# Side-chain changes in a minibinder against a putative bacterial NAD(P)H nitroreductase

A protein surface made largely of loops, with small nonpolar side chains lying among charged ones, poses an awkward chemical problem. A binder has to fit closely enough to exclude water from the hydrocarbon, while leaving each nearby charge either solvated or paired. The site examined here, on a putative NAD(P)H nitroreductase from bacteria, was of this kind, with prolines and alanines interspersed among arginines, lysines and glutamates.

Target sequence: MDAIELLKTRRSVPPALLSAPGPDAAQLETLLAIATRVPDHGKLHPWRFVIYQGAAREKAGQIVYDAFMTACPDAEEAARKKESTRFTLAPLVIGVVSTAANHVKIPLWEQELSAGAVCENLVIAAHALGFGASWLTGWMAYDERVLAKLGIGSHEKLAGFVHVGTPREAVPDRPRPKLEDLVTYYGQNAGN

Starting sequence of the 63-residue minibinder: MLNRRQLIVAAFVAYLDYIDIENVSLSKKEQLEFMKNYFIEEKGVEPDEAEKIAKQVIKEYIG

This is the structural model for those sequences.
Amino acid sequence: MDAIELLKTRRSVPPALLSAPGPDAAQLETLLAIATRVPDHGKLHPWRFVIYQGAAREKAGQIVYDAFMTACPDAEEAARKKESTRFTLAPLVIGVVSTAANHVKIPLWEQELSAGAVCENLVIAAHALGFGASWLTGWMAYDERVLAKLGIGSHEKLAGFVHVGTPREAVPDRPRPKLEDLVTYYGQNAGN
Amino acid sequence: MLNRRQLIVAAFVAYLDYIDIENVSLSKKEQLEFMKNYFIEEKGVEPDEAEKIAKQVIKEYIG
Repeated sequence: MDAIELLKTRRSVPPALLSAPGPDAAQLETLLAIATRVPDHGKLHPWRFVIYQGAAREKAGQIVYDAFMTACPDAEEAARKKESTRFTLAPLVIGVVSTAANHVKIPLWEQELSAGAVCENLVIAAHALGFGASWLTGWMAYDERVLAKLGIGSHEKLAGFVHVGTPREAVPDRPRPKLEDLVTYYGQNAGN
Repeated sequence: MLNRRQLIVAAFVAYLDYIDIENVSLSKKEQLEFMKNYFIEEKGVEPDEAEKIAKQVIKEYIG
């Protein structure tokens, strides 16, 4: 598939529609290499990865579930199942971690934008290799104690959990925004 | 135009997006209502047919 067709047609595949096989070791290396090919002011590389695959997905899932049950001990079965399976539905979960820090010249905002670009490049690369992917977060992405147990330090931020696997179904496209609502041509009058 | 299979997958994905964004879980009754409303309001499906398809989505993808 050529790059234009891929970029015009790809759509997120939720973890519930992702299955084995996930990327093998060579494919994972390719995904990560592509992910880091992003604009990066000052060559700071203000991001890193935590890989959850195999049994590590179950361990991560248990950490999240235990924290959820501590906060919500009366949660209904549907909520418990949702939280217990977050990290185990897809065969691979990639934590994209922002290591952005104060810098004399490079604003934090631009470092964090670079981490977002990494997340999107991962999604694109996964689809280019014939996988499906979703860039997700969730409440645990904003809980420092849970993140610490997931391998993410208190000085870092989780840019996203990118779930990757073999798509079980073709996911129909969704409505996209009208470009005219989002675009301004600088220097043109409002009535033109 | 979505065929029946595509409608089923689209509704399931819309449901997953909804429960994630709203940080909620839905009962079986609420799932059925969500799917019916999705088909009627978003896809223009007749109410009786919407209920049939909604039950199929729940059976196949939710349980």

All structures and effects described here were predicted, and none was measured.

In the starting model, the binder's first helix lay across two loop segments of the target, one bearing Arg11, Pro14, Ala16 and Leu17, the other Glu169, Val171 and Pro172. The loop after that helix reached target Ala78 and Ala79, and the third helix contributed binder Tyr61. Each variant was made from the running best, initially the starting design, and compared with it.

## Val9Ile and Val13Phe

Two valines on the binder's first helix were enlarged. Val9, which rested against target Glu169 and Pro172, became isoleucine, and Val13, which lay against target Pro14 and Val171, became phenylalanine. The prediction for the pair: a far worse binder.

The variant could not be placed reliably on the target, so its contacts were unknown. One plausible reading was that the helix sat too close to the target loops to accept extra bulk, although either change could have been responsible.

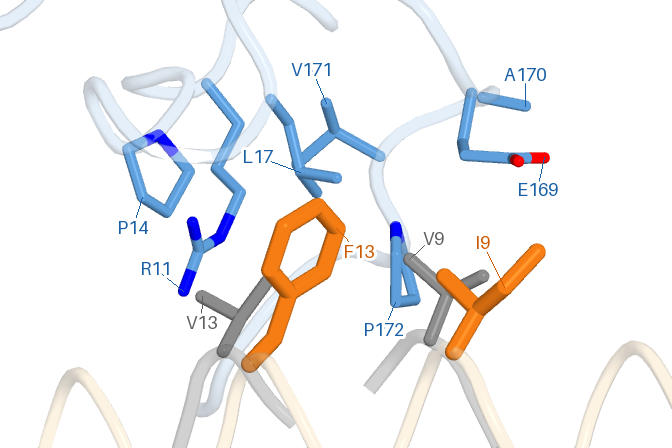
Val9Ile and Val13Phe near target Pro14, Glu169, Val171 and Pro172, with old side chains in gray, new ones in orange and target residues in blue. Dashes in these pictures mark polar contacts in a single prediction; a bond that most other predictions lack is treated as absent in the text.

## Val9Leu and Ala10Leu

Leucine replaced both binder Val9, beside target Glu169 and Pro172, and Ala10, whose methyl group met the same proline. These changes were predicted to weaken binding greatly.

No dependable bound arrangement emerged. Leucine is generally comfortable in a helix, so crowding around target Pro172 seemed a likelier cause than a loss of helical structure.

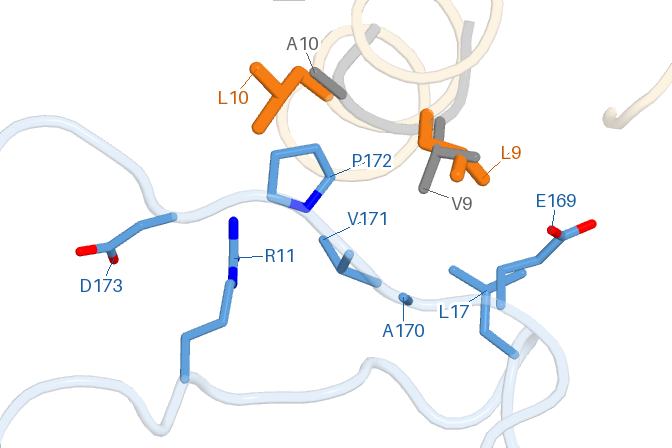
Val9Leu and Ala10Leu beside the target segment from Glu169 to Asp173.

## Phe12Met and Tyr61Gln

Binder Phe12, which covered target Ala16 and Leu17, became methionine. Binder Tyr61, which leaned on target Leu17 and Glu169 and hydrogen-bonded to the latter, became glutamine. For the modelled complex, this was a strongly affinity-reducing variant.

Its position on the target was uncertain. Both changes exchanged a rigid ring near target Leu17 for a flexible chain, suggesting that aromatic cover mattered there, without showing which ring mattered more.

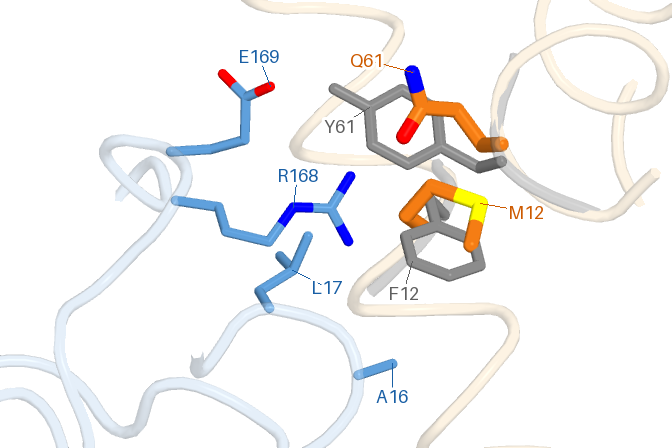
Phe12Met and Tyr61Gln, superimposed on the earlier design's pose, near target Ala16, Leu17 and Glu169.

## Asp17Glu and Glu22Tyr

Binder Asp17, which formed a salt bridge with target Arg11, was lengthened to glutamate. Glu22, at the end of the first helix and without a persistent target contact, became tyrosine. For predicted binding to the target, the pair was beneficial, and the variant became the running best.

Glu17 paired with target Arg174, while Tyr22 found no lasting partner. The added methylene may have given the carboxylate better reach among the target's arginines, but an indirect contribution from Tyr22 could not be excluded.

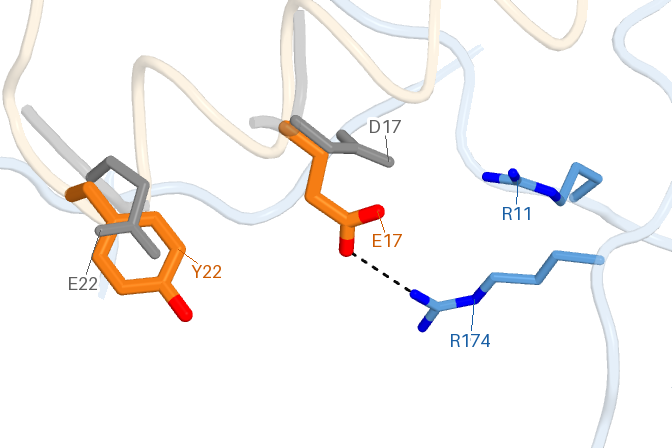
Asp17Glu and Glu22Tyr, shown with target Arg11 and Arg174.

## Ser25Met and Tyr61Arg

Ser25, in the binder loop touching target Ala78 and Ala79, became methionine, and Tyr61, against target Leu17 and Glu169, became arginine. The computed result: a much worse binder than the running best.

No trustworthy geometry was obtained. Arginine might in principle have paired with target Glu169, but it was probably a poor substitute for a ring against Leu17. The effect of the methionine could not be separated from this.

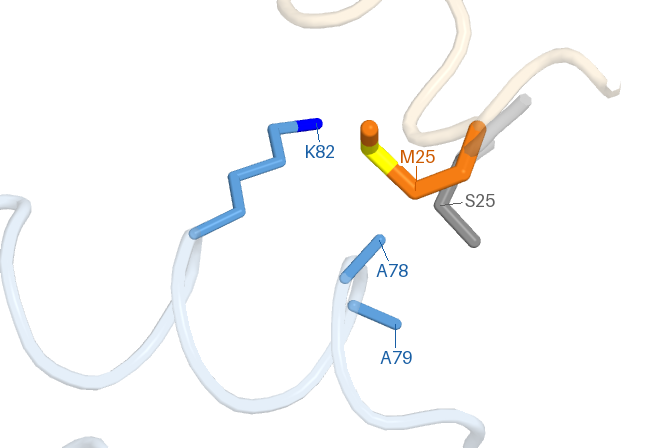
Ser25Met beside target Ala78, Ala79 and Lys82.

## Ala10Tyr and Asp20Trp

On the first helix, binder Ala10, against target Pro172, became tyrosine, and Asp20, salt-bridged to target Arg86, became tryptophan. Together they severely weakened predicted binding.

The model settled on no convincing complex. A large ring in place of a methyl group may have crowded the proline, and tryptophan could not have preserved the ion pair. Either fault might have sufficed.

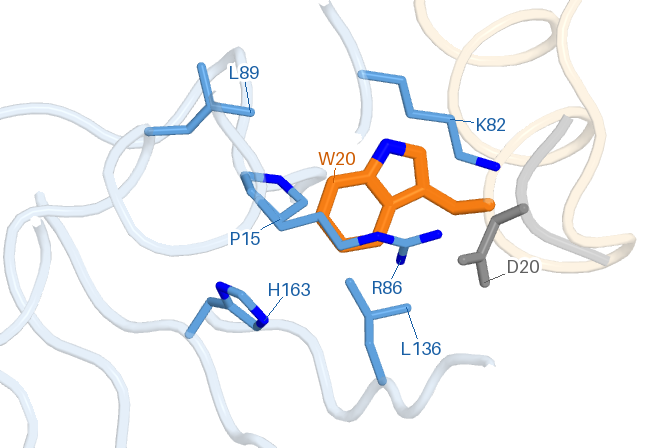
Asp20Trp among target Lys82, Arg86, Leu89 and Leu136.

## Ser25Val and Ile62Leu

Binder Ser25, next to target Ala78 and Ala79, became valine, while Ile62, which only grazed target Lys81 from the third helix, became leucine. In the computed complex the variant was roughly affinity-neutral, and it was not carried forward.

Val25 touched the same alanines as serine had, and Leu62 made no sustained contact. Elsewhere, binder Glu17 lost its bridge to target Arg174, Tyr61 lost its packing against target Glu169, and binder Glu60 approached that like-charged residue. These shifts looked unfavorable, and the contacts did not explain why they cost so little.

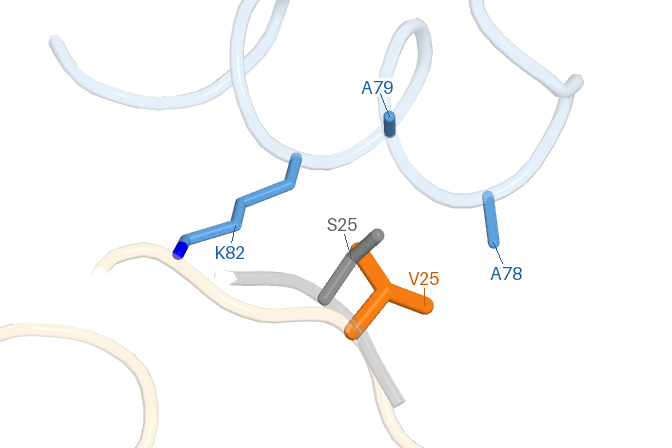
Ser25Val with target Ala78, Ala79 and Lys82.

## Asp20Glu and Ser25Tyr

Binder Asp20, the partner of target Arg86, became glutamate, and Ser25, which reached only target Ala78 and Ala79, became tyrosine. For binding to the target, these changes were predicted to be beneficial, and both joined the running best.

Glu20 kept the salt bridge. Tyr25 retained the alanine contacts, extended over target Phe68, Lys82 and Glu83, and hydrogen-bonded to Glu83. The bridge from binder Glu17 to target Arg174 was lost, as was a backbone hydrogen bond between binder Val24 and target Lys82. A broad ring with a polar tip seemed well suited to this mixed patch, although the longer acid may have shared in the gain.

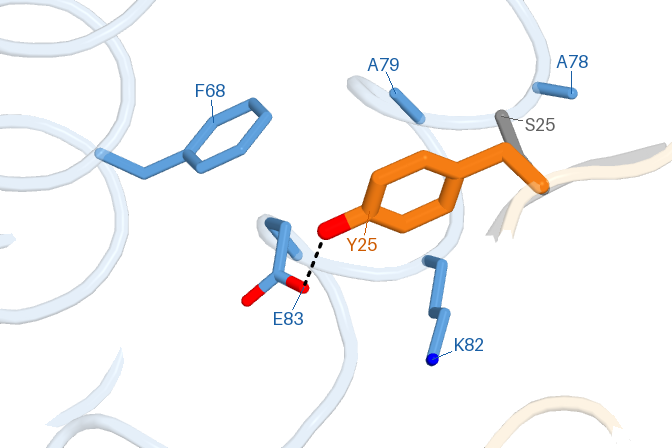
Ser25Tyr among target Phe68, Ala78, Ala79, Lys82 and Glu83.

## Glu20Tyr and Asn23Gln

Binder Glu20, paired with target Arg86, became tyrosine. The binder loop residue Asn23, which brushed target Lys82, Glu83, Arg86 and Trp139, became glutamine. The modelled outcome: a far worse binder.

Tyr20 lay against target Lys82 and Arg86 without a salt bridge, and Gln23 remained peripheral, near target Lys82, Gly138 and Trp139. The simplest inference was that packing against the arginine could not replace pairing with its charge.

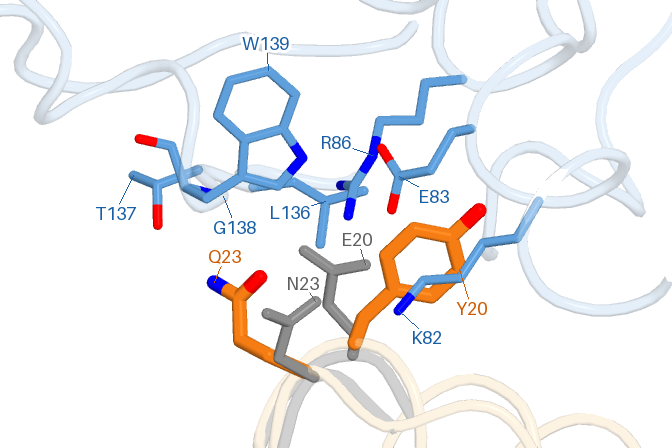
Glu20Tyr and Asn23Gln near target Lys82, Arg86, Gly138 and Trp139.

## Val13Gln and Asn23Asp

Binder Val13, seated against target Pro14 and Val171, became glutamine, and Asn23, lightly touching target Lys82, Glu83, Arg86 and Trp139, became aspartate. The pair was predicted to weaken binding sharply.

Contacts could not be assigned with confidence. Glutamine would have brought a longer, polar side chain into a nonpolar spot. Together with the earlier phenylalanine variant, this suggested a need for compact hydrocarbon at position 13, though neither change was tested alone.

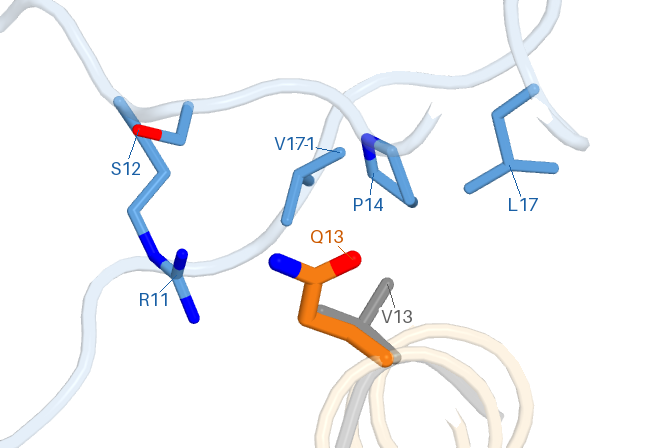
Val13Gln near target Pro14, Leu17 and Val171.

## Glu17Phe and Glu20Asp

Binder Glu17, which in the running best bridged to target Arg11, became phenylalanine, and Glu20, bridged to target Arg86, returned to aspartate. For the binder in complex with the target, the variant was predicted to be strongly affinity-reducing.

Phe17 contacted target Ser12, Pro14 and Leu136 but gave up the ion pair, and binder Tyr61 slipped off target Leu17. Since Asp20 still paired with Arg86, the loss of charge at position 17 was the likelier main cause.

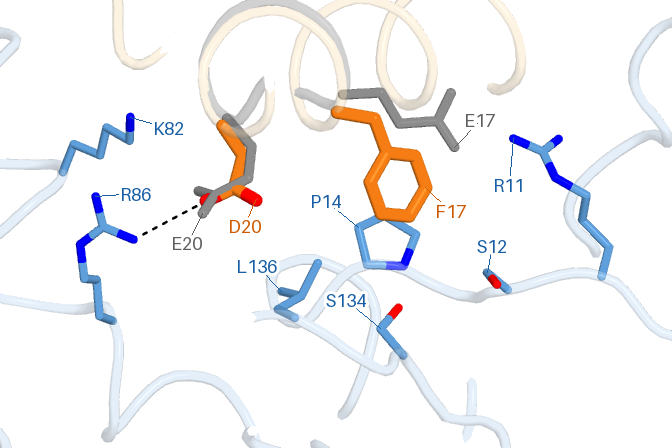
Glu17Phe and Glu20Asp with target Arg11, Pro14, Arg86 and Leu136.

## Tyr25Asn and Tyr61Lys

Binder Tyr25, spread over target Phe68 and the helix from Ala78 to Glu83, became asparagine. Tyr61, against target Leu17 and Glu169, became lysine. For computed binding, the pair was harmful.

Asn25 reached only target Ala79. Lys61 formed a salt bridge with target Glu169 but no longer covered Leu17, and binder Val24 recovered its backbone hydrogen bond to target Lys82. These polar gains apparently did not repay the loss of aromatic packing.

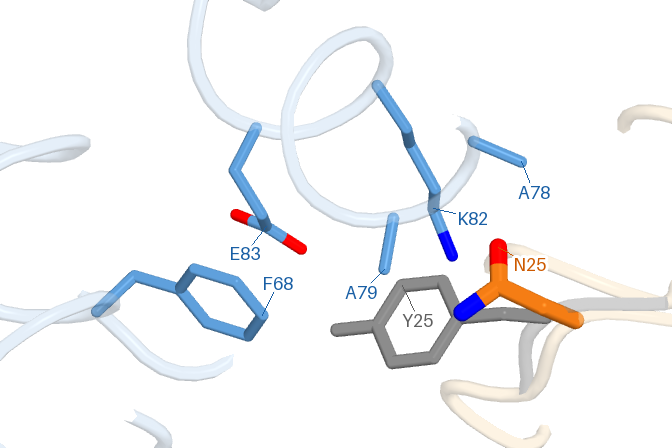
Tyr25Asn beside target Phe68, Ala79, Lys82 and Glu83.

## Leu16Pro and Glu20Val

Binder Leu16, resting on target Pro14, became proline, and Glu20, the counter-charge to target Arg86, became valine. The prediction: a much worse binder.

No reliable binding mode was found. Proline lacks the amide hydrogen needed within a helix and may have distorted the main binding element, while valine removed the charge that had faced the arginine.

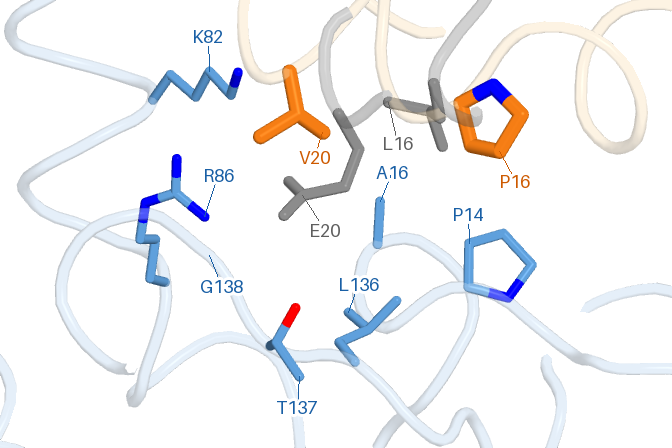
Leu16Pro and Glu20Val, superimposed on the earlier design's pose, near target Pro14, Ala16, Arg86 and Leu136.

## Phe12Tyr and Phe39Leu

Binder Phe12, over target Ala16 and Leu17, became tyrosine. Phe39, on the second helix and without a stable target contact, became leucine. These changes improved predicted binding and were taken into the running best.

Tyr12 kept the same partners. Elsewhere, binder Leu16 gained contact with target Ala16 and binder Glu20 with target Leu136, although binder Glu60 moved near the like charge of target Glu169. The changed residues' own contacts did not explain the gain. Either change may have subtly reseated the first helix.

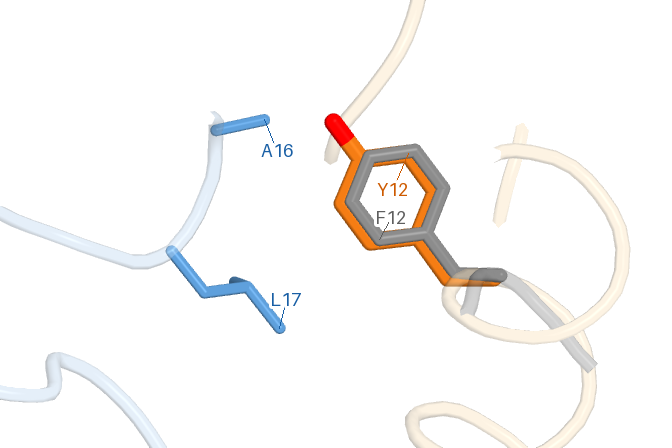
Phe12Tyr against target Ala16 and Leu17.

## Ile19Leu and Tyr61Phe

Binder Ile19, which touched target Lys82 and made a backbone hydrogen bond to it, became leucine. Tyr61, lying on target Leu17 and Glu169 and hydrogen-bonded to the latter, became phenylalanine. In the modelled complex the variant was approximately affinity-neutral, and the running best was retained.

Leu19 kept the backbone bond but not the packing, and binder Gln6 came against target Pro172. Phe61 preserved the ring contacts without the hydrogen bond, which suggested that the ring mattered more than its hydroxyl.

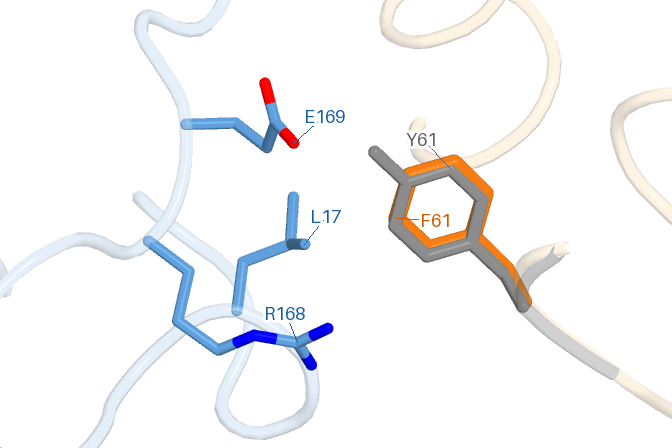
Tyr61Phe near target Leu17, Arg168 and Glu169.

## The overall best design and the preferences of the site

The overall best design carried Phe12Tyr, Asp17Glu, Asp20Glu, Glu22Tyr, Ser25Tyr and Phe39Leu. It was predicted to bind far better than the starting design, and its interface was modelled with confidence.

Final sequence: MLNRRQLIVAAYVAYLEYIEIYNVYLSKKEQLEFMKNYLIEEKGVEPDEAEKIAKQVIKEYIG

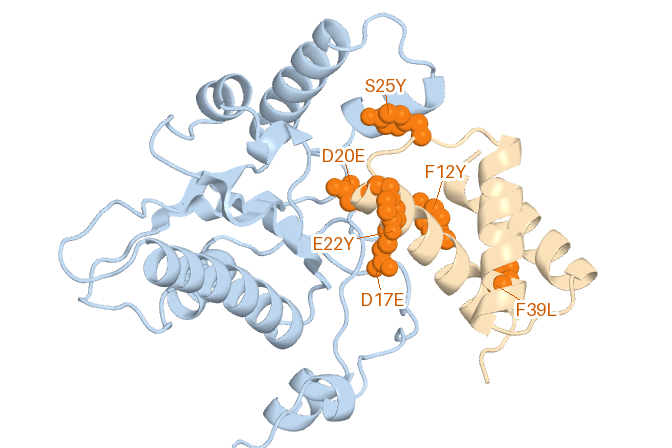
The whole final complex, with the target in pale blue, the binder in pale orange and side chains that differ from the start as orange spheres.

Because changes came in pairs, preferences at single positions remained inferences. The predictions favored an unbroken first helix with compact nonpolar residues, Val9, Ala10 and Val13, against target Pro14, Val171 and Pro172, and with Leu16 over target Pro14 and Ala16. Complementary charges flanked this patch: binder Arg5, which was never varied, met target Glu169, and glutamates at binder positions 17 and 20 met target Arg11 and Arg86.

Aromatic rings were favored at binder positions 12 and 61, around target Leu17, with tyrosine and phenylalanine apparently serving alike at 61. At position 25 the predictions favored tyrosine, which reached target Phe68 and hydrogen-bonded to Glu83. They argued against added bulk at positions 9, 10 and 13, proline within the first helix, uncharged replacements for the acids at 17 and 20, and flexible or small polar side chains in place of the interface rings.